# Side-chain replacements in a minibinder against CheX

The target was the chemotaxis protein CheX from Oceanobacillus.

Target sequence: MVLTKEERNRSVVFLLNGMNTSLKSIIPIQSEIAKPTLVGSSLSLHFGVLIGFTGDVKGKLILAGDPSVFGAIGEAMFGMAVEGEMLASFSGELGNMLAGNLSTTIIQNGIKTDITAPTIMQGSTALSGYEKALQLSVVFEKIGKLDIYLLLD

Starting minibinder: MKVTIRFKGGYITLQIEYKHKGLKRYLEFKLRFKASEESLRKILKIIKFYEKFYPLEELEIYRED

Computed backbone of the complex, before any changes:
Amino acid sequence: MVLTKEERNRSVVFLLNGMNTSLKSIIPIQSEIAKPTLVGSSLSLHFGVLIGFTGDVKGKLILAGDPSVFGAIGEAMFGMAVEGEMLASFSGELGNMLAGNLSTTIIQNGIKTDITAPTIMQGSTALSGYEKALQLSVVFEKIGKLDIYLLLD
Amino acid sequence: MKVTIRFKGGYITLQIEYKHKGLKRYLEFKLRFKASEESLRKILKIIKFYEKFYPLEELEIYRED
């Protein structure tokens, strides 16, 4: 199903509000969540997680940040050190939880969607081939920044 | 959620499967720990974290070696 521009804009607002709630609910660290901004036709990262949306709405959720930020988030959530292979697995799971909550918001609007398994991106990675990306920057107290991108197809 | 714990070859594998309302497939989180009392405590902490969001519906424990 192809959404109109108005339906797409309304869905984006719902997704951003849902993301805000999900971040506060899932990650037990005090944070400041910046207003979303539109970013250019390419983005780059050194460590991140990509999860695809499939079905009626197609797109990608990308989490990007220093590996130490993901590790600290994992330690706060689980009460144990998150490192090595566990860091990659945990980072993917954080993506799963956030993308799953976003998908629930989309489904509530009568749109059928699902999510892909997470892809871990390590090393200099550049993404292009999208028209617009929404960026939500989250600064976790005393830990660092997590950038969240929503790429709409 | 469904939790599966497997003991094999000196390791413990934790598998958590859960499903958000409206999604077609279960999401899966899987970790492997070197078997120890400490690893079991870590596994329990992880399960408790998930129970805040997803009621435990099924628990399976296997010993495979």

All structures and changes in binding described here were predicted by computation, and none was measured.

## F29L

The first candidate, F29L, was a poorer predicted binder than the starting design. Phe29, on the binder's third strand, had rested against the target's Phe78, Ser89, Phe90 and Glu93. The leucine variant could not be placed reliably on the target, so its contacts offered no explanation.

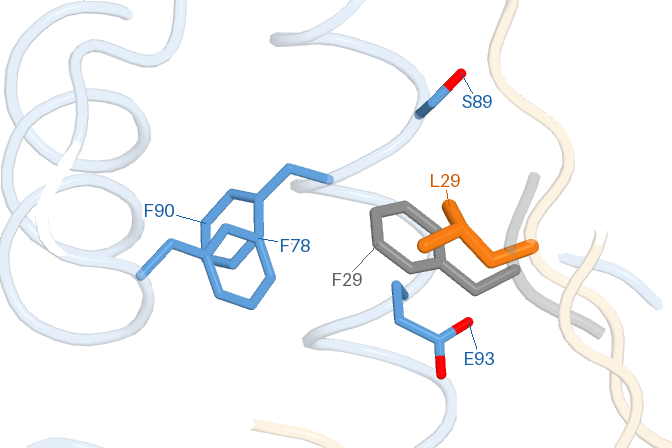
F29L beside target Phe78, Ser89, Phe90 and Glu93, with the old side chain in gray, the new one in orange and target residues in blue. Each close-up shows one of several predicted models, with close polar atoms joined by dashes; some don't hold up in repeat predictions, and the text doesn't count them.

## L23F + F49V

L23F + F49V was predicted to impair binding. At binder loop position 23, phenylalanine kept the target's Asp114 and Ile115 but exchanged Ser103 and Ile107 for Gly100 and Thr113. On the binder's first helix, Val49 retained target Phe78 but lost Met77 and Met97. New hydrogen bonds elsewhere apparently did not offset the thinner hydrophobic packing, though either replacement could have been responsible.

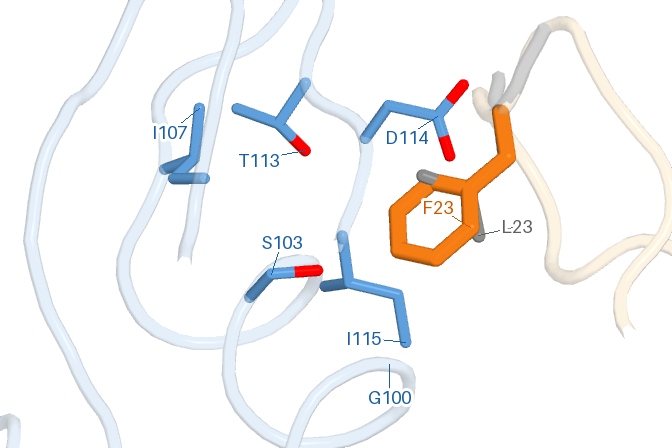
L23F with target Gly100, Ser103, Ile107 and Thr113 to Ile115.

## F29M

F29M also gave a poorer predicted binder. Methionine kept only target Glu93 among the ring's former partners. A flexible chain probably could not cover the surface around Phe78 and Phe90 as a broad, flat ring did.

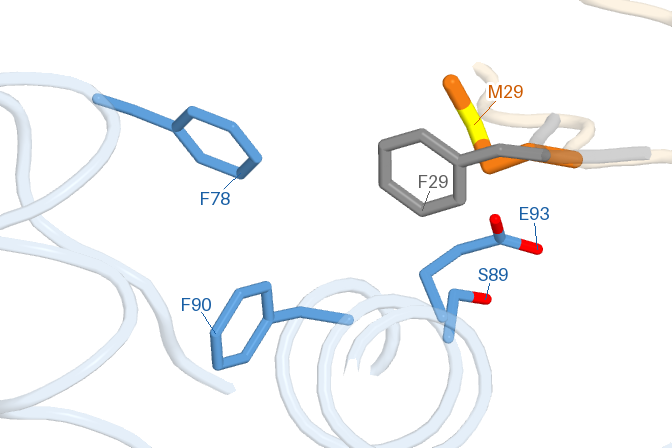
F29M with target Phe78, Ser89, Phe90 and Glu93.

## K24E + E58K

Predicted binding was essentially unchanged by K24E + E58K. Binder loop position 24 lost its backbone hydrogen bond to target Asp114, while the binder's His20 and Lys21 gained bonds to target Thr104, perhaps in compensation. Position 58, on the fourth strand, had no lasting target contact in either form. The pair was not kept.

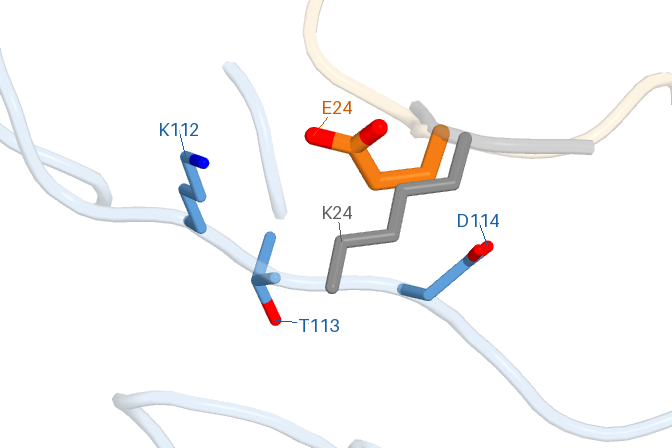
K24E near target Lys112, Thr113 and Asp114.

## R25H

R25H made little difference to predicted binding. The binder's loop residue Arg25 had only grazed the target from Asp114 to Ala117. Histidine formed a hydrogen bond to Asp114, but binder Lys24 lost its own, suggesting an even trade. The starting design remained the running best.

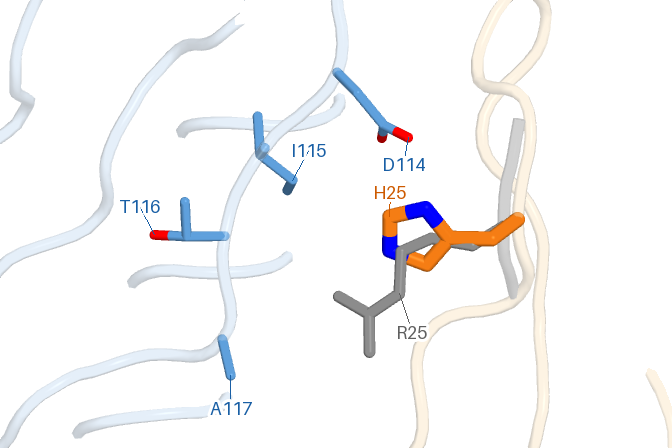
R25H alongside target Asp114 to Ala117.

## L27N + K45R

L27N + K45R was predicted to improve binding greatly and became the running best. On the binder's third strand, Asn27 stayed against target Asn96 but gave up leucine's contact with Ile115. On the first helix, Arg45 preserved lysine's hydrogen bond to the backbone of target Gly79 and added packing against Phe78 and Gly79. Arginine's flat guanidinium group can both donate hydrogen bonds and lie against a surface, which may have helped, but neither replacement was tested alone.

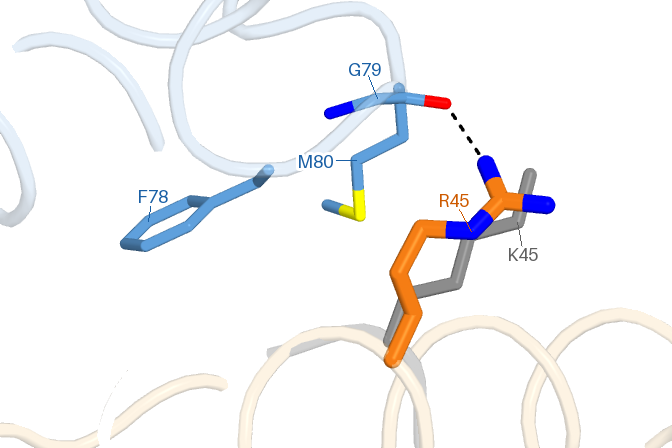
K45R with target Phe78, Gly79 and Met80.

## Y18E + E28N

The candidate Y18E + E28N was a poorer predicted binder than the running best. Tyr18, on the binder's second strand, had lain against target Glu93 and hydrogen-bonded to it. Glutamate instead brought a negative charge close to that acid, a plausible source of repulsion. Binder position 28 lost only fleeting contacts with Glu93 and Asn96.

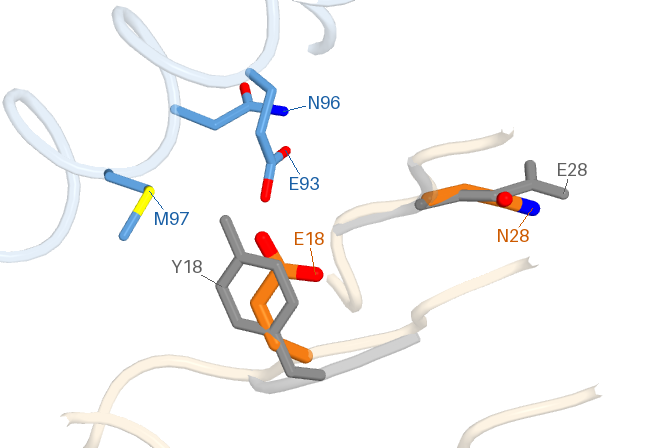
Y18E + E28N near target Glu93, Asn96 and Met97.

## Q15E

Q15E left predicted binding about the same and was set aside. Neither side chain at this position on the binder's second strand engaged the target consistently, which probably explained the indifference to charge.

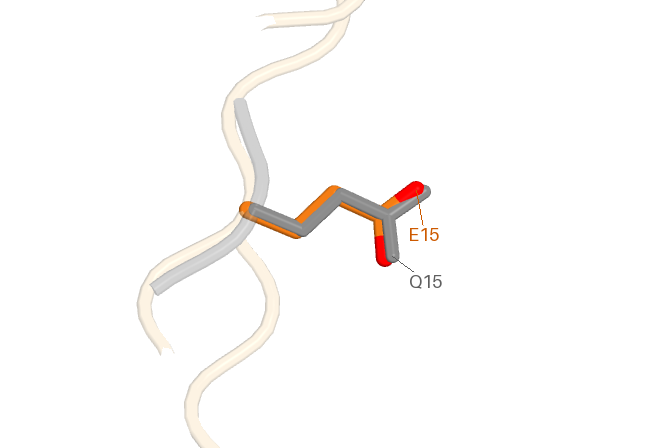
Q15E, with no target residue close enough to be drawn.

## L23R + E28D

L23R + E28D was predicted to impair binding severely. The binder's Arg23 formed a salt bridge with target Asp114 and a hydrogen bond to the Ile115 backbone, but abandoned Ser103 and Ile107. Binder residues 24 and 25 also lost their backbone bonds to Asp114, and Asp28 made no persistent contact. The new ion pair seemed a poor exchange for leucine's fit and the loop's backbone bonding, although the two replacements were not separated.

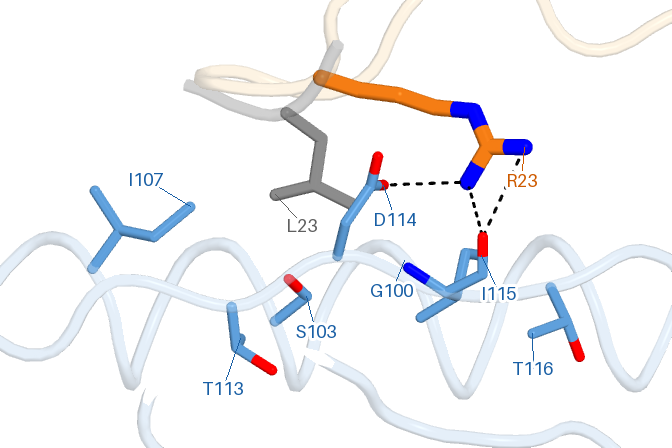
L23R with target Ser103, Ile107, Asp114, Ile115 and their neighbors.

## I46V

I46V produced a better predicted binder and was carried forward. Valine, on the binder's first helix, touched target Phe78 and Met80 just as isoleucine had. Binder Lys30 gained a backbone hydrogen bond to target Ser89, and Arg45 gained a bond to the Phe78 backbone, while contacts with Ile107 and Met97 were lost elsewhere. Removing one carbon may have let the binder settle closer around Phe78.

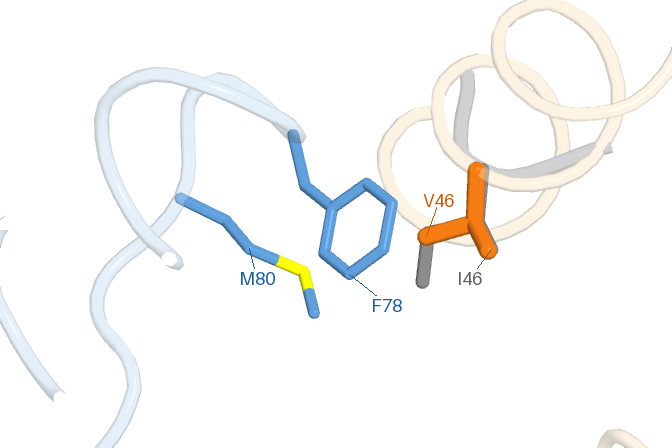
I46V against target Phe78 and Met80.

## R32D

With R32D, the candidate was a far poorer predicted binder. Arg32, on the binder's third strand, had formed a salt bridge with target Glu85, whereas aspartate had no stable partner. Binder Arg45 also lost its bond to the Phe78 backbone. The size of this single replacement's effect suggested that positive charge opposite Glu85 mattered considerably.

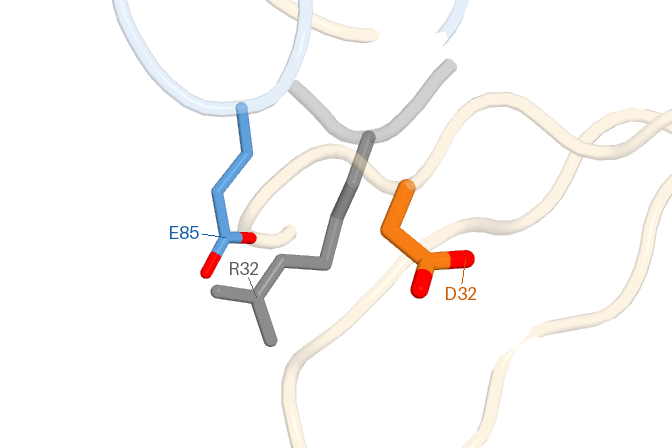
R32D near target Glu85.

## K24E + Y50H

K24E + Y50H was predicted to improve binding and became the running best. The binder's Glu24 maintained the backbone bond to target Asp114. On the first helix, His50 kept tyrosine's contacts with target Phe78 and Glu93, including the hydrogen bond to Glu93. It no longer reached Met97, which binder Phe53 and Tyr54 now touched, so the smaller ring may have made room for its neighbors. K24E had appeared earlier in a neutral pair, hinting at a role for His50 without isolating it.

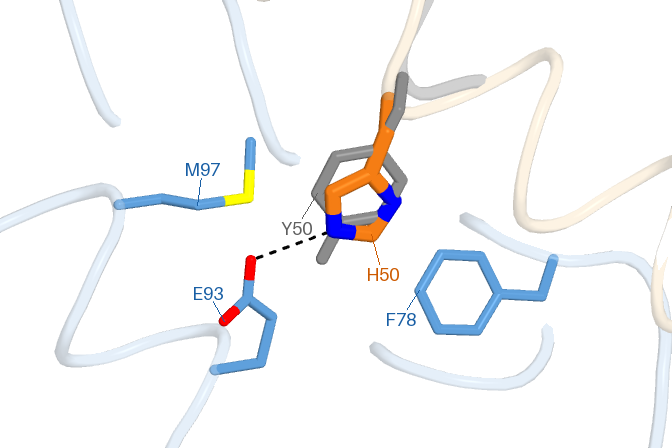
Y50H with target Phe78, Glu93 and Met97.

## N27H + K30N

A far poorer predicted binder resulted from N27H + K30N. The binder's His27 added a hydrogen bond to target Asn96 and a contact with Pro118, but Asn30 lost the backbone bond to Ser89. Binder Phe29 separated from target Phe78, and Arg25 from Thr116 and Ala117. These losses suggested that the third strand had shifted, at a cost that new bonds to Asn96 could not repay.

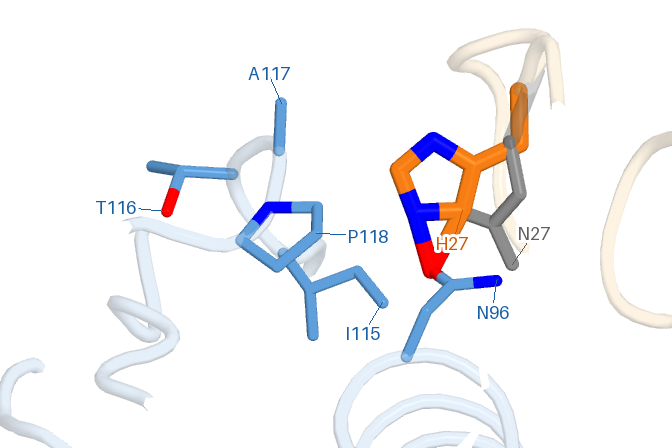
N27H with target Asn96 and Ile115 to Pro118.

## F29L + K30L

F29L + K30L was predicted to impair binding. The binder's Leu30 preserved the backbone bond to target Ser89, while Leu29 reached Ser89 and Glu93 but neither Phe78 nor Phe90. Since F29L had also fared poorly alone, the missing aromatic contacts were the likelier cause.

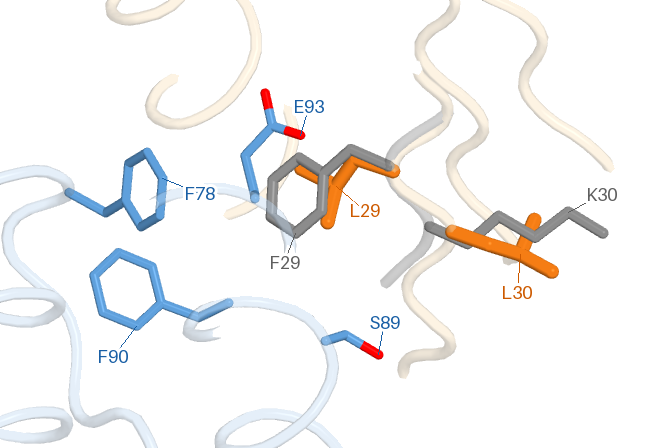
F29L + K30L with target Phe78, Ser89, Phe90 and Glu93.

## F49Y + F53Y

F49Y + F53Y had no clear effect on predicted binding and was not adopted. Both rings on the binder's first helix stayed against target Met97, and Tyr49 retained Met77 and Phe78. Packing against target Ser25 and Ile26 gave way to hydrogen bonds with their backbone, apparently an exchange of similar value.

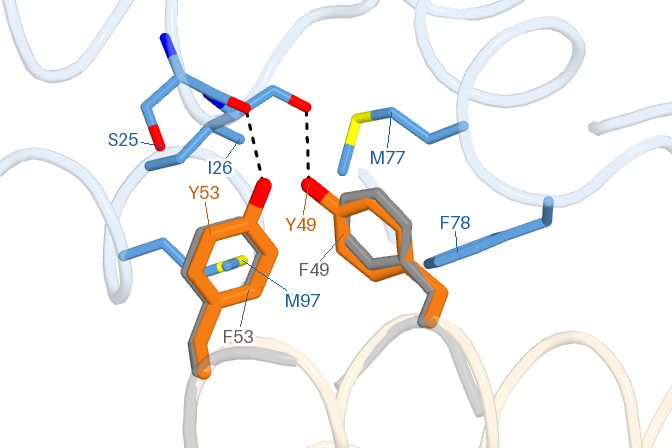
F49Y + F53Y with target Ser25, Ile26, Met77, Phe78 and Met97.

## V46L

V46L made the design a poorer predicted binder. Leucine still touched target Phe78 and Met80, but binder Phe29 lost Phe78 and binder Phe49 lost Ile26. Together with valine's advantage over isoleucine, this suggested that extra bulk at position 46 held neighboring side chains away from the target.

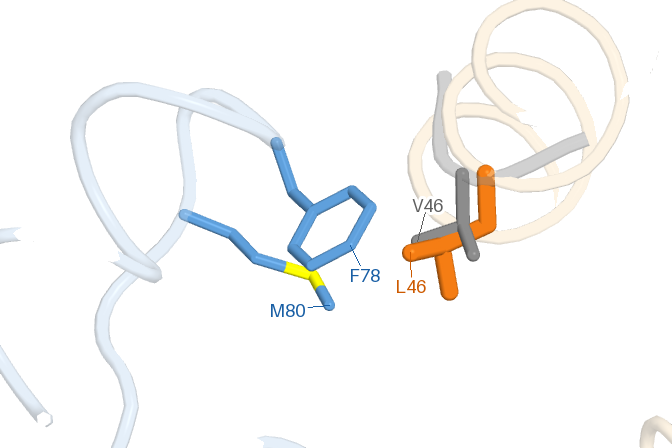
V46L against target Phe78 and Met80.

## F29Y + F49I

F29Y + F49I was predicted to impair binding. The binder's Tyr29 kept all of phenylalanine's partners, whereas Ile49 retained only target Phe78, losing Ile26, Met77 and Met97. Binder Phe33 and Val46 also lost target Met80. The shortened reach at position 49 echoed F49V, although a penalty from the Tyr29 hydroxyl could not be excluded.

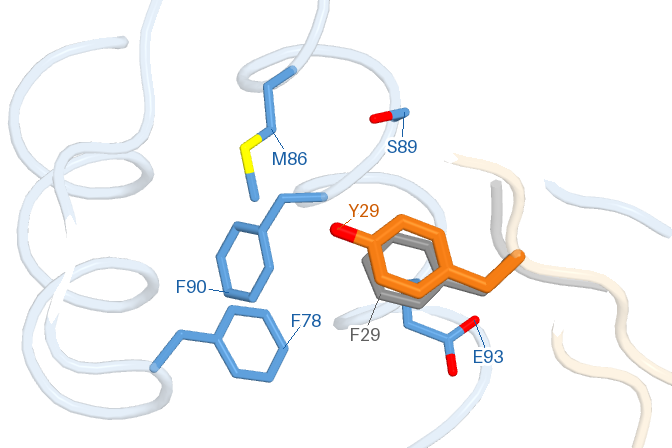
F29Y with target Phe78, Met86, Ser89, Phe90 and Glu93.

## What the predictions favored against CheX

The best design carried K24E + L27N + K45R + I46V + Y50H. It was a far better predicted binder than the starting design, and its interface was modelled with confidence.

Final minibinder: MKVTIRFKGGYITLQIEYKHKGLERYNEFKLRFKASEESLRKILRVIKFHEKFYPLEELEIYRED

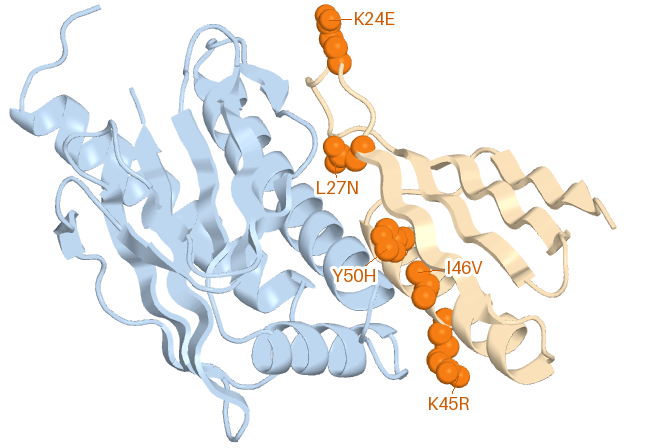
The final complex, with the target in pale blue, the binder in pale orange and side chains that differ from the start as orange spheres.

The predictions favored aromatic cover for the target's hydrophobic surface around Phe78, Phe90 and Met97: phenylalanine at binder position 29, and phenylalanine or tyrosine at 49 and 53. A compact valine suited position 46, beside target Phe78 and Met80, while binder Leu31 and Phe33 covered Met86. Leucine remained the preferred residue at 23, against target Ile107 and Ile115.

Among polar contacts, the predictions favored binder Arg32 opposite target Glu85, and hydrogen-bonding rings at 18 and 50 facing Glu93. Arg45 against the target's Phe78–Gly79 backbone and Asn27 beside Asn96 were favored as a pair, as were Glu24 and His50.

The changes to avoid, on these predictions, were aliphatic side chains at 29 or 49, added bulk at 46, and acids facing target Glu85 or Glu93. New polar contacts were also unrewarding when they came at the expense of hydrophobic packing or of the binder's backbone bonds to Ser89 and Asp114.